Engineer: A phenylalanine sits in a loop near the C-terminus of our target, a YopX domain-containing protein from Paenibacillaceae. How does the starting nanobody meet it?

Target: MRKIILKAVDEFDKKLYSVSAIDFKKNKISVQFKGNLENVYEFEDICIIQSTEMIDNNGNEVYESDLLSDGVKTFCINYNKSKGLYCGTEVNSVEEESLEVLLRRRFIVVGNFYTEKAR

Starting nanobody: QVQLVESGGGLVQAGGSLRLSCAASGSRRRFGYRGWYRQAPGKQREVVATSIGDGLIDYADSVKGRFTISRDNDKNTVDLQMNNLKPEDTADYYCRAQKLTFLAEIEDYWGQGTQVTVSS

Predicted structure:
């Protein structure tokens, strides 16, 4: 069974939260904030992060919004709807490459698009 | 609606300095990517400096050691300090910012530009 691992990031406090509910009618997402408390975000104010279920050569699980690099180029991992797969978009250009190819070329997680460091 | 507004451009003598600033409005979330680009007359737009996430900063070779990019996530601004300016730095300077949608799709935004003229 395909895993659905959903986390959300609020870049202002730079923390990952577990998603508890998504309301597509109202465009709201609920996350576990502290203990049993929930916080509710508008879609505009938060980013859902899906695990790609792929692992880099250092054993890091790769998530959407991760930055992958080979020391020369850096790509931000995102989902490409038109291709139906995870891709990296090169940060200084519009070039795109599939996540599978990036991992075969030994790209590793070096950071995150929003937070202070890689997970 | 997201808007990027540049400021700080103008006319400066060679060897002088300018500080460009780009303010973002219309987004509650911070931008993970901030960059400065420039376009001189008759040339293609080129990257000058970029700042991504926490501390991934890069510069074009032609400006290394002279330009410094900095960001203030609380104010949602990105600045470009330009020192030791040369006539070849004359260009329209553009702010670029990227964020991810709710579903982690890239949204890409550009400012309207600010003119920098460096006289010899």
């Amino acid at each position: 069974m395909r895993k659905i691992i959903l986390k959300a990031v609020d870049e202002f406090d730079k923390k990952l939260y577990s998603v508890s509910a998504i309301d597509f009618k109202k465009n709201k997402i609920s996350v576990q904030f502290k203990g049993n408390l929930e916080n509710v975000y508008e879609f505009e104010d938060i980013c859902i992060i899906q695990s790609t279920e792929m692992i880099d050569n250092n054993g890091n699980e790769v998530y959407e919004s991760d930055l992958l690099s080979d020391g020369v180029k850096t790509f931000c991992i995102n989902y490409n709807k038109s291709k139906g797969l995870y891709c990296g978009t090169e940060v200084n250009s519009v070039e795109e490459e599939s996540l599978e190819v990036l991992l075969r070329r030994r790209f590793i997680v070096v950071g995150n698009f929003y937070t202070e460091k890689a997970r | 609606q997201v808007q990027l507004v540049e400021s700080g451009g103008g006319l400066v003598q060679a060897g002088g300095s300018l500080r460009l600033s780009c303010a973002a409005s219309g987004s509650r979330r911070r931008f993970g990517y901030r960059g400065w680009y420039r376009q001189a007359p008759g040339k293609q737009r080129e990257v000058v400096a970029t700042s991504i996430g926490d501390g991934l900063i890069d510069y074009a070779d032609s400006v290394k050691g002279r330009f410094t990019i900095s960001r203030d996530n609380d104010k949602n601004t990105v600045d470009l300090q330009m020192n030791n300016l040369k006539p070849e730095d004359t260009a329209d300077y553009y702010c670029r910012a990227q964020k991810l949608t709710f579903l982690a799709e890239i949204e890409d935004y550009w400012g309207q530009g600010t003119q920098v003229t460096v006289s010899s």

Analyst: That is the target's F113, contacted by the binder's Y33, Q98 and L100. Numbering is sequential along each chain, without an antibody scheme. All structures and effects here are inferred from computed models, and none is measured.

Engineer: What does G32F do in CDR1?

Analyst: It is predicted to weaken binding. The glycine only grazes the target's F113 and Y114, and the variant has no reliable placement. There may be no room for a ring.

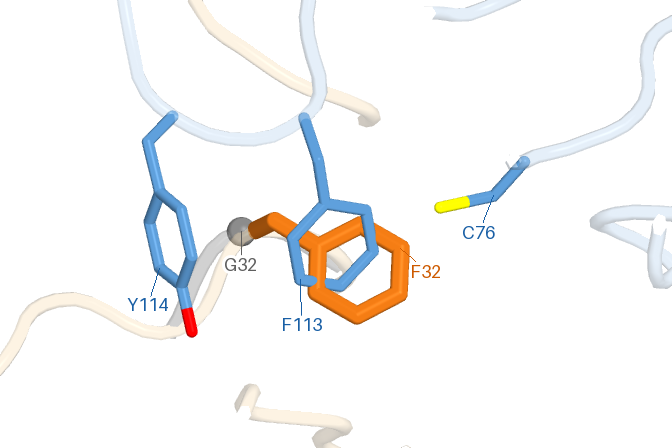
G32F overlaid on the earlier pose near target F113 and Y114, with the old side chain gray, the new one orange and target residues blue. Only one of the repeated predictions is pictured each time, with dashes for its possible hydrogen bonds; the text counts only contacts that most of the models share.

Engineer: And R96E with A104P, in CDR3?

Analyst: Predicted binding is reduced. R96 skims the target's S93 and V94, and A104 rests against its E64, but the variant's pose is uncertain. Either the charge reversal or proline's rigidity could be responsible.

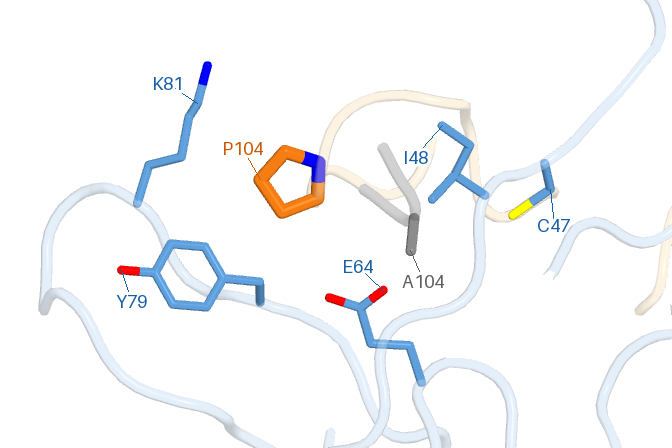
A104P overlaid on the earlier pose near target E64, Y79 and K81.

Engineer: What about D54G in CDR2 with Q98E in CDR3?

Analyst: The pair comes out behind in the prediction, with no dependable pose. Glycine removes an acid near the target's E116, while glutamate puts a charge where Q98 meets the target's F113 ring. That charge may be costly, but the effects aren't separated.

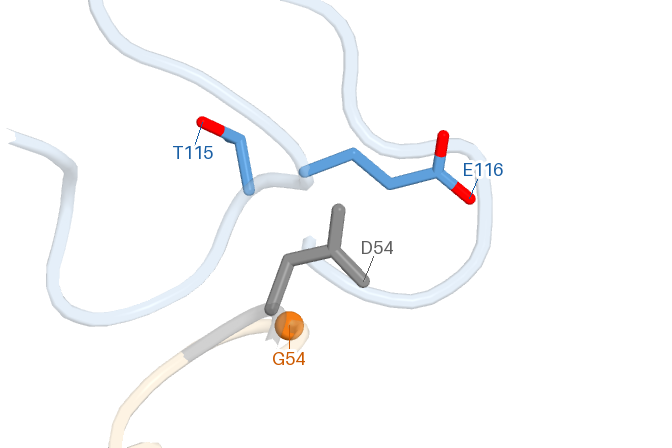
D54G overlaid on the earlier pose near target T115 and E116.

Engineer: How does R30G with L100K fare?

Analyst: Predicted binding is improved, and this variant becomes the template. G30 keeps the backbone hydrogen bond to the target's E11 while shedding a positive charge near its K14, plausibly easing repulsion. K100 gives up leucine's contact with the target's C47 but hydrogen-bonds to S65 and N78. The binder's G53 also gains a backbone bond with target F113.

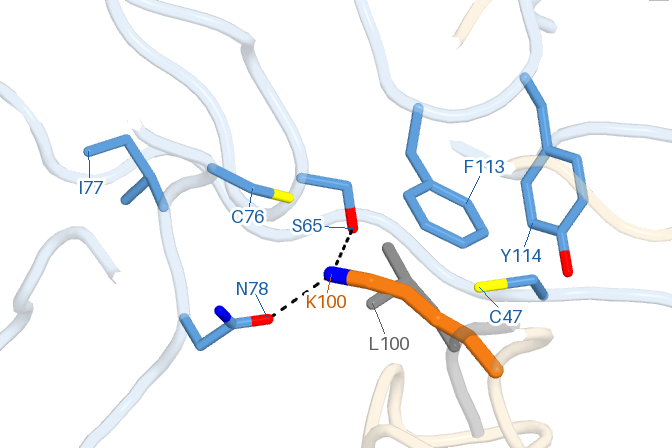
L100K among target C47, S65, N78, F113 and Y114.

Engineer: Suppose we reverse one of those with K100L.

Analyst: Predicted binding is essentially unchanged, so the template keeps lysine. Leucine trades the side-chain hydrogen bonds for packing against the target's C47 and Y114, and both residues make a backbone bond to Y114. This points to R30G as the source of the earlier gain.

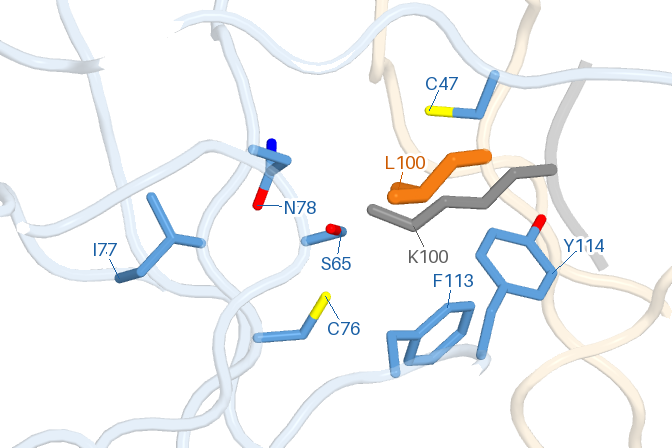
K100L among target C47, S65, N78, F113 and Y114.

Engineer: What about G30R with D54L?

Analyst: Predicted binding is much weaker, and the complex is no longer placed reliably. Arginine presumably restores the repulsion with the target's K14, while leucine puts a hydrophobic group beside its E116. Both may contribute.

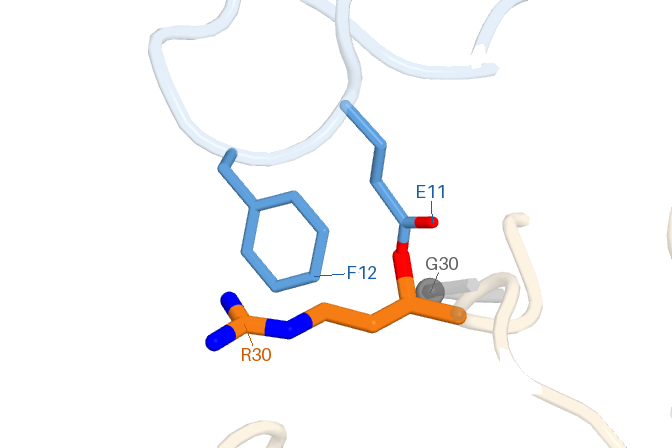
G30R near target E11 and F12.

Engineer: And G32D with D58S?

Analyst: They are predicted to impair binding severely, leaving no credible pose. Aspartate brings charge toward the target's F113 and Y114, and serine replaces the CDR2 acid that hydrogen-bonds to its N92. Position 32 may need to stay tiny, though this pair can't establish that.

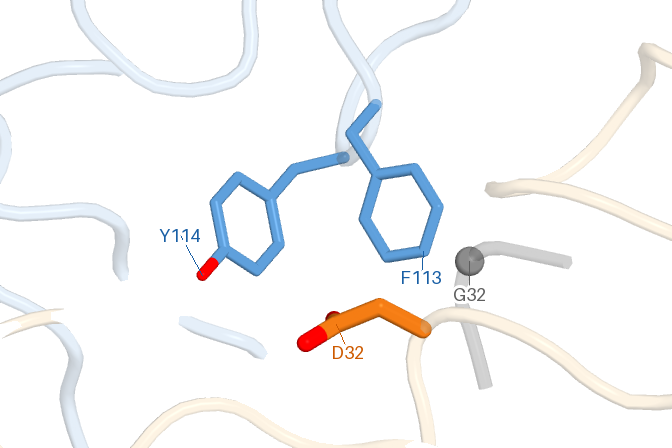
G32D near target F113 and Y114.

Engineer: What happens with F102N in CDR3?

Analyst: It falls far behind in the prediction. F102 nestles among the target's I29, F43, I46 and I48, with a backbone bond to I48. A small polar amide probably cannot cover that hydrophobic patch, and the variant finds no convincing fit.

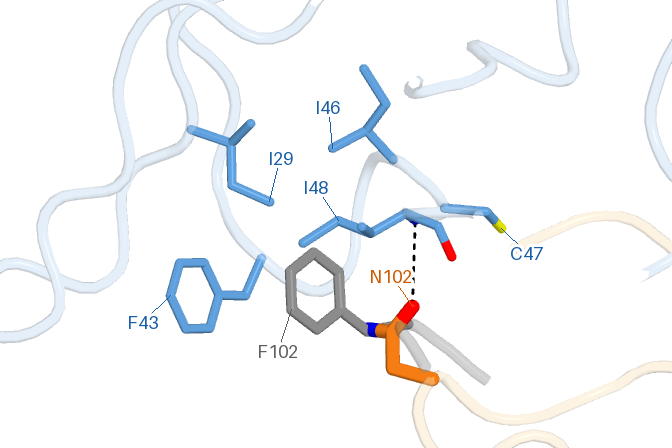
F102N beside target I29, F43, I46 and I48.

Engineer: And I106V, further along that loop?

Analyst: Predicted binding is about the same, and the template stands. Isoleucine only brushes the target's N78 and F113, and the shorter valine makes no consistent contact, so there seems little to lose here.

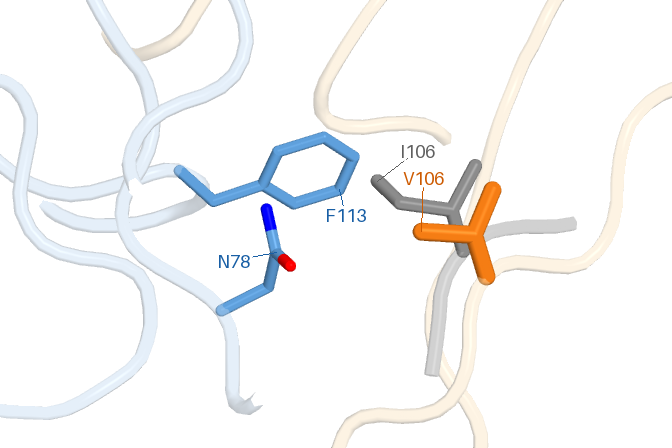
I106V near target N78 and F113.

Engineer: How about F31K with K100P?

Analyst: Predicted binding is sharply reduced, with an unresolved pose. F31 in CDR1 has only slight contact with the target's Y114, whereas K100 makes a backbone bond to it. Proline lacks an amide hydrogen and restricts the loop, making it a suspect, though F31K may also matter.

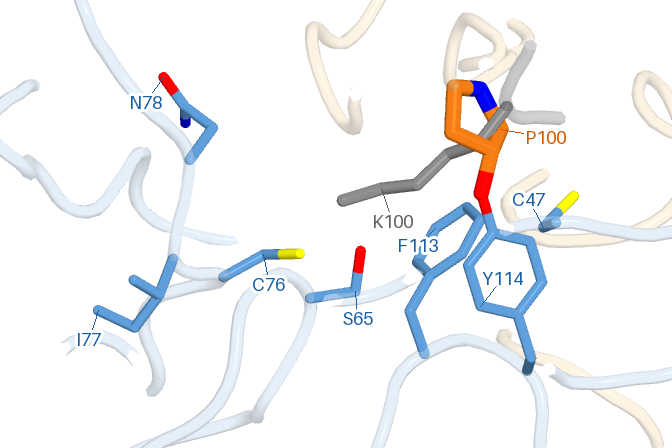
K100P among target S65, N78, F113 and Y114.

Engineer: What does R29F do in CDR1?

Analyst: It is predicted to weaken binding greatly. R29 lies against the target's E11 and forms a salt bridge with it. Phenylalanine cannot pair with that acid, which may explain why the variant has no settled position.

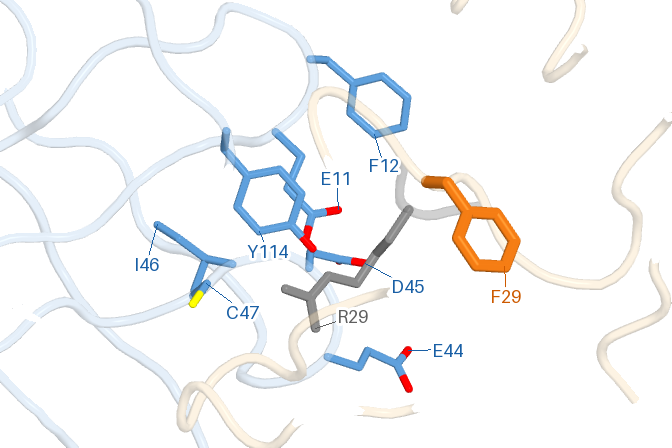
R29F overlaid on the earlier pose near target E11, E44 and D45.

Engineer: And R29H with A104P?

Analyst: Predicted binding is far weaker, again without a trustworthy pose. Histidine is shorter than arginine and mostly neutral, so it probably replaces the bridge to target E11 poorly. A104 only skirts the target around E64, but proline could distort CDR3.

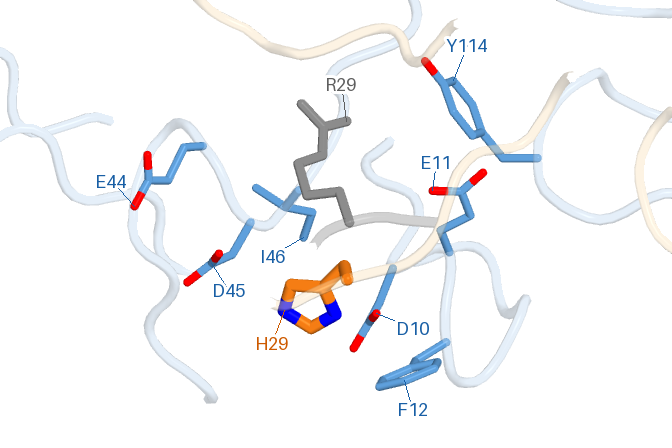
R29H near target D10, E11, E44 and D45.

Engineer: What about T50S with G53D, both in CDR2?

Analyst: They come out roughly level in the prediction, and neither is kept. Serine preserves the hydrogen bond to the target's N92. D53 exchanges glycine's backbone bond with target F113 for a salt bridge to K14 and a hydrogen bond to the E116 backbone. It also sits near E116's negative charge, so gains and costs may cancel.

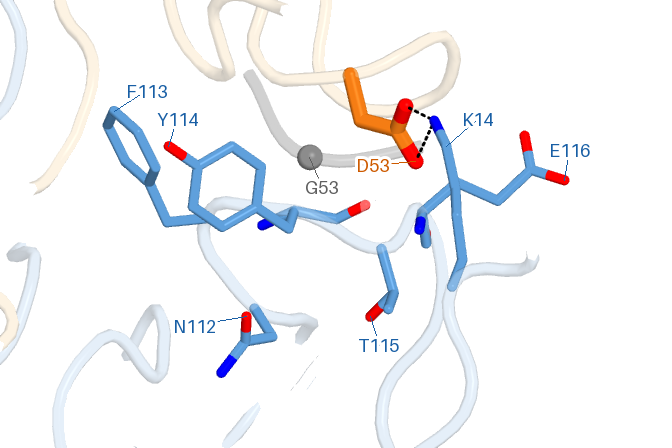
G53D beside target K14, F113, T115 and E116.

Engineer: And D54H alone?

Analyst: Predicted binding is reduced, and the pose becomes doubtful. D54 presses against the target's like-charged E116, yet removing the charge this way doesn't help. The ring may be too bulky.

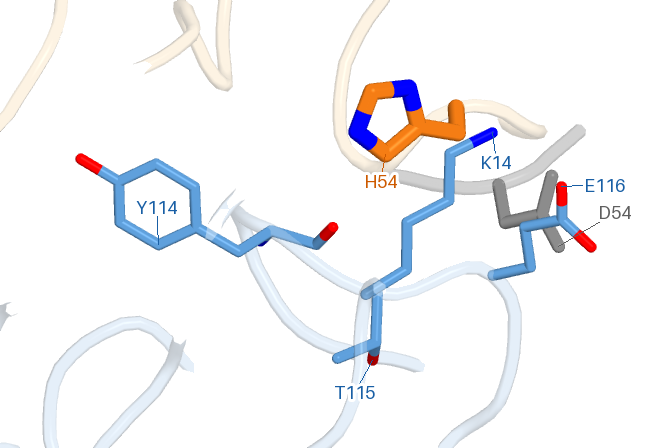
D54H near target K14, T115 and E116.

Engineer: How does D54Y with K100I fare?

Analyst: It comes out far behind in the prediction, with no reliable arrangement. Tyrosine puts a larger ring beside the target's E116. Isoleucine cannot make lysine's side-chain bonds to target S65 and N78, but neither can the tolerated leucine, so any cost there more likely reflects branching near the backbone.

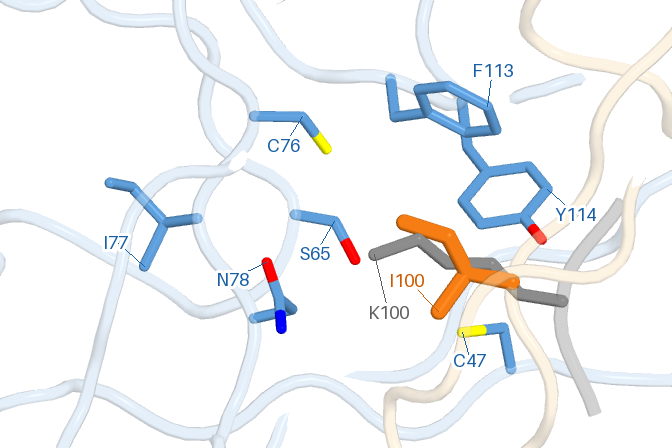
K100I among target S65, N78, F113 and Y114.

Engineer: What about D54G with K100L?

Analyst: This pair is predicted to strengthen binding greatly and becomes the template. G54 drops the charge beside the target's E116 and forms a backbone bond with its T115, while L100 again lies against its C47, S65, F113 and Y114. Since K100L alone is neutral, glycine probably drives the gain, perhaps by allowing a closer approach. That casts suspicion on Q98E in the earlier pairing, although the background differs.

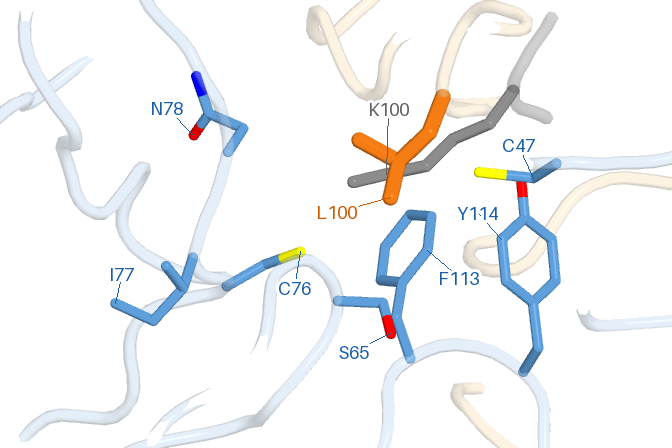
K100L beside target C47, S65, F113 and Y114.

Engineer: And G30S with T101S?

Analyst: Predicted binding is much reduced. S30 still hydrogen-bonds to the target's E11, and position 101 in CDR3 stays in faint contact with its C47. The binder's A104 loses a backbone bond with target Y79, while its E105 regains a salt bridge with target K81. These contacts don't explain so large a drop.

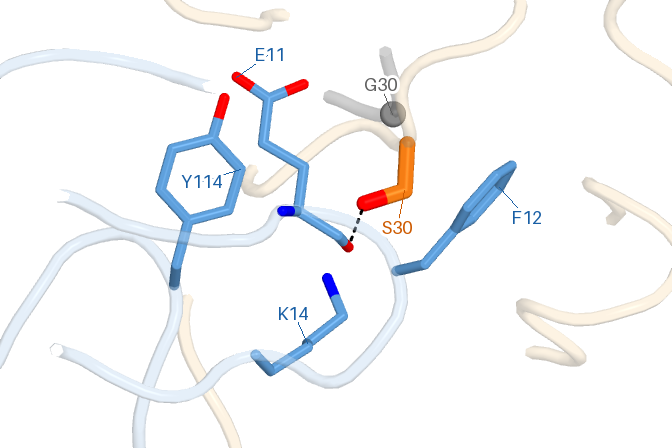
G30S near target E11, F12 and K14.

Engineer: What does K99R do in CDR3?

Analyst: It is predicted to improve binding and is carried forward. Both side chains only graze the target's F113 and Y114, so the effect may be indirect. Framework residues N73 and N76 now reach the target's F12, and the binder's Q98 meets its F113, although G30 and G54 lose their backbone bonds to the target and R29 loses a hydrogen bond to target Y114.

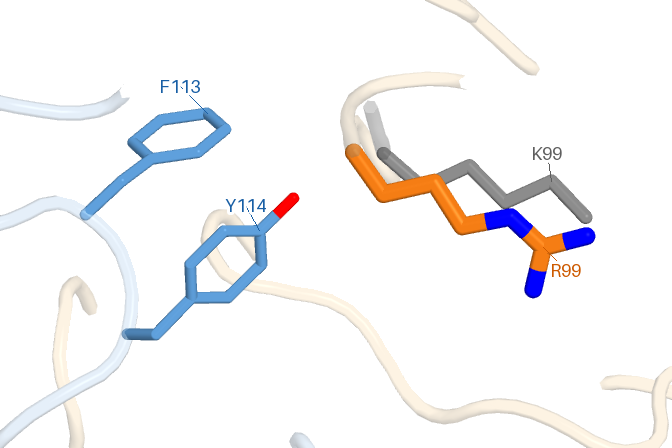
K99R near target F113 and Y114.

Engineer: Which design leads overall?

Analyst: That variant, carrying R30G, D54G and K99R, with leucine back at position 100. Its modelled interface is confident, and its predicted binding is much stronger than the starting nanobody's.

Final nanobody: QVQLVESGGGLVQAGGSLRLSCAASGSRRGFGYRGWYRQAPGKQREVVATSIGGGLIDYADSVKGRFTISRDNDKNTVDLQMNNLKPEDTADYYCRAQRLTFLAEIEDYWGQGTQVTVSS

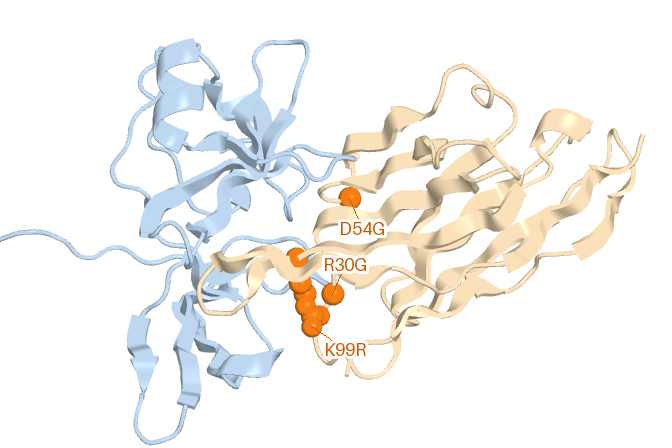
The final complex, with the target pale blue, the binder pale orange and side chains differing from the start as orange spheres.

Engineer: So what does this target want from a binder?

Analyst: The predictions favor an aromatic at binder position 102 against the target's F43 and I48, and arginine at 29 for its E11, with R28 pairing with its D45. The binder's Y33, I52, G53 and Q98 surround target F113, while a hydroxyl at 50 bonds to target N92. Position 100 takes leucine or lysine, keeping the backbone bond to target Y114, and arginine is preferred at 99.

They also favor glycine at 30 and 54, where the starting side chains face like charges on the target. Avoid rings at 32 and 54, a small polar residue at 102, and losing the charge at 29. Proline at 100 or 104 and an acid at 98 look risky too, though each appears only alongside another substitution.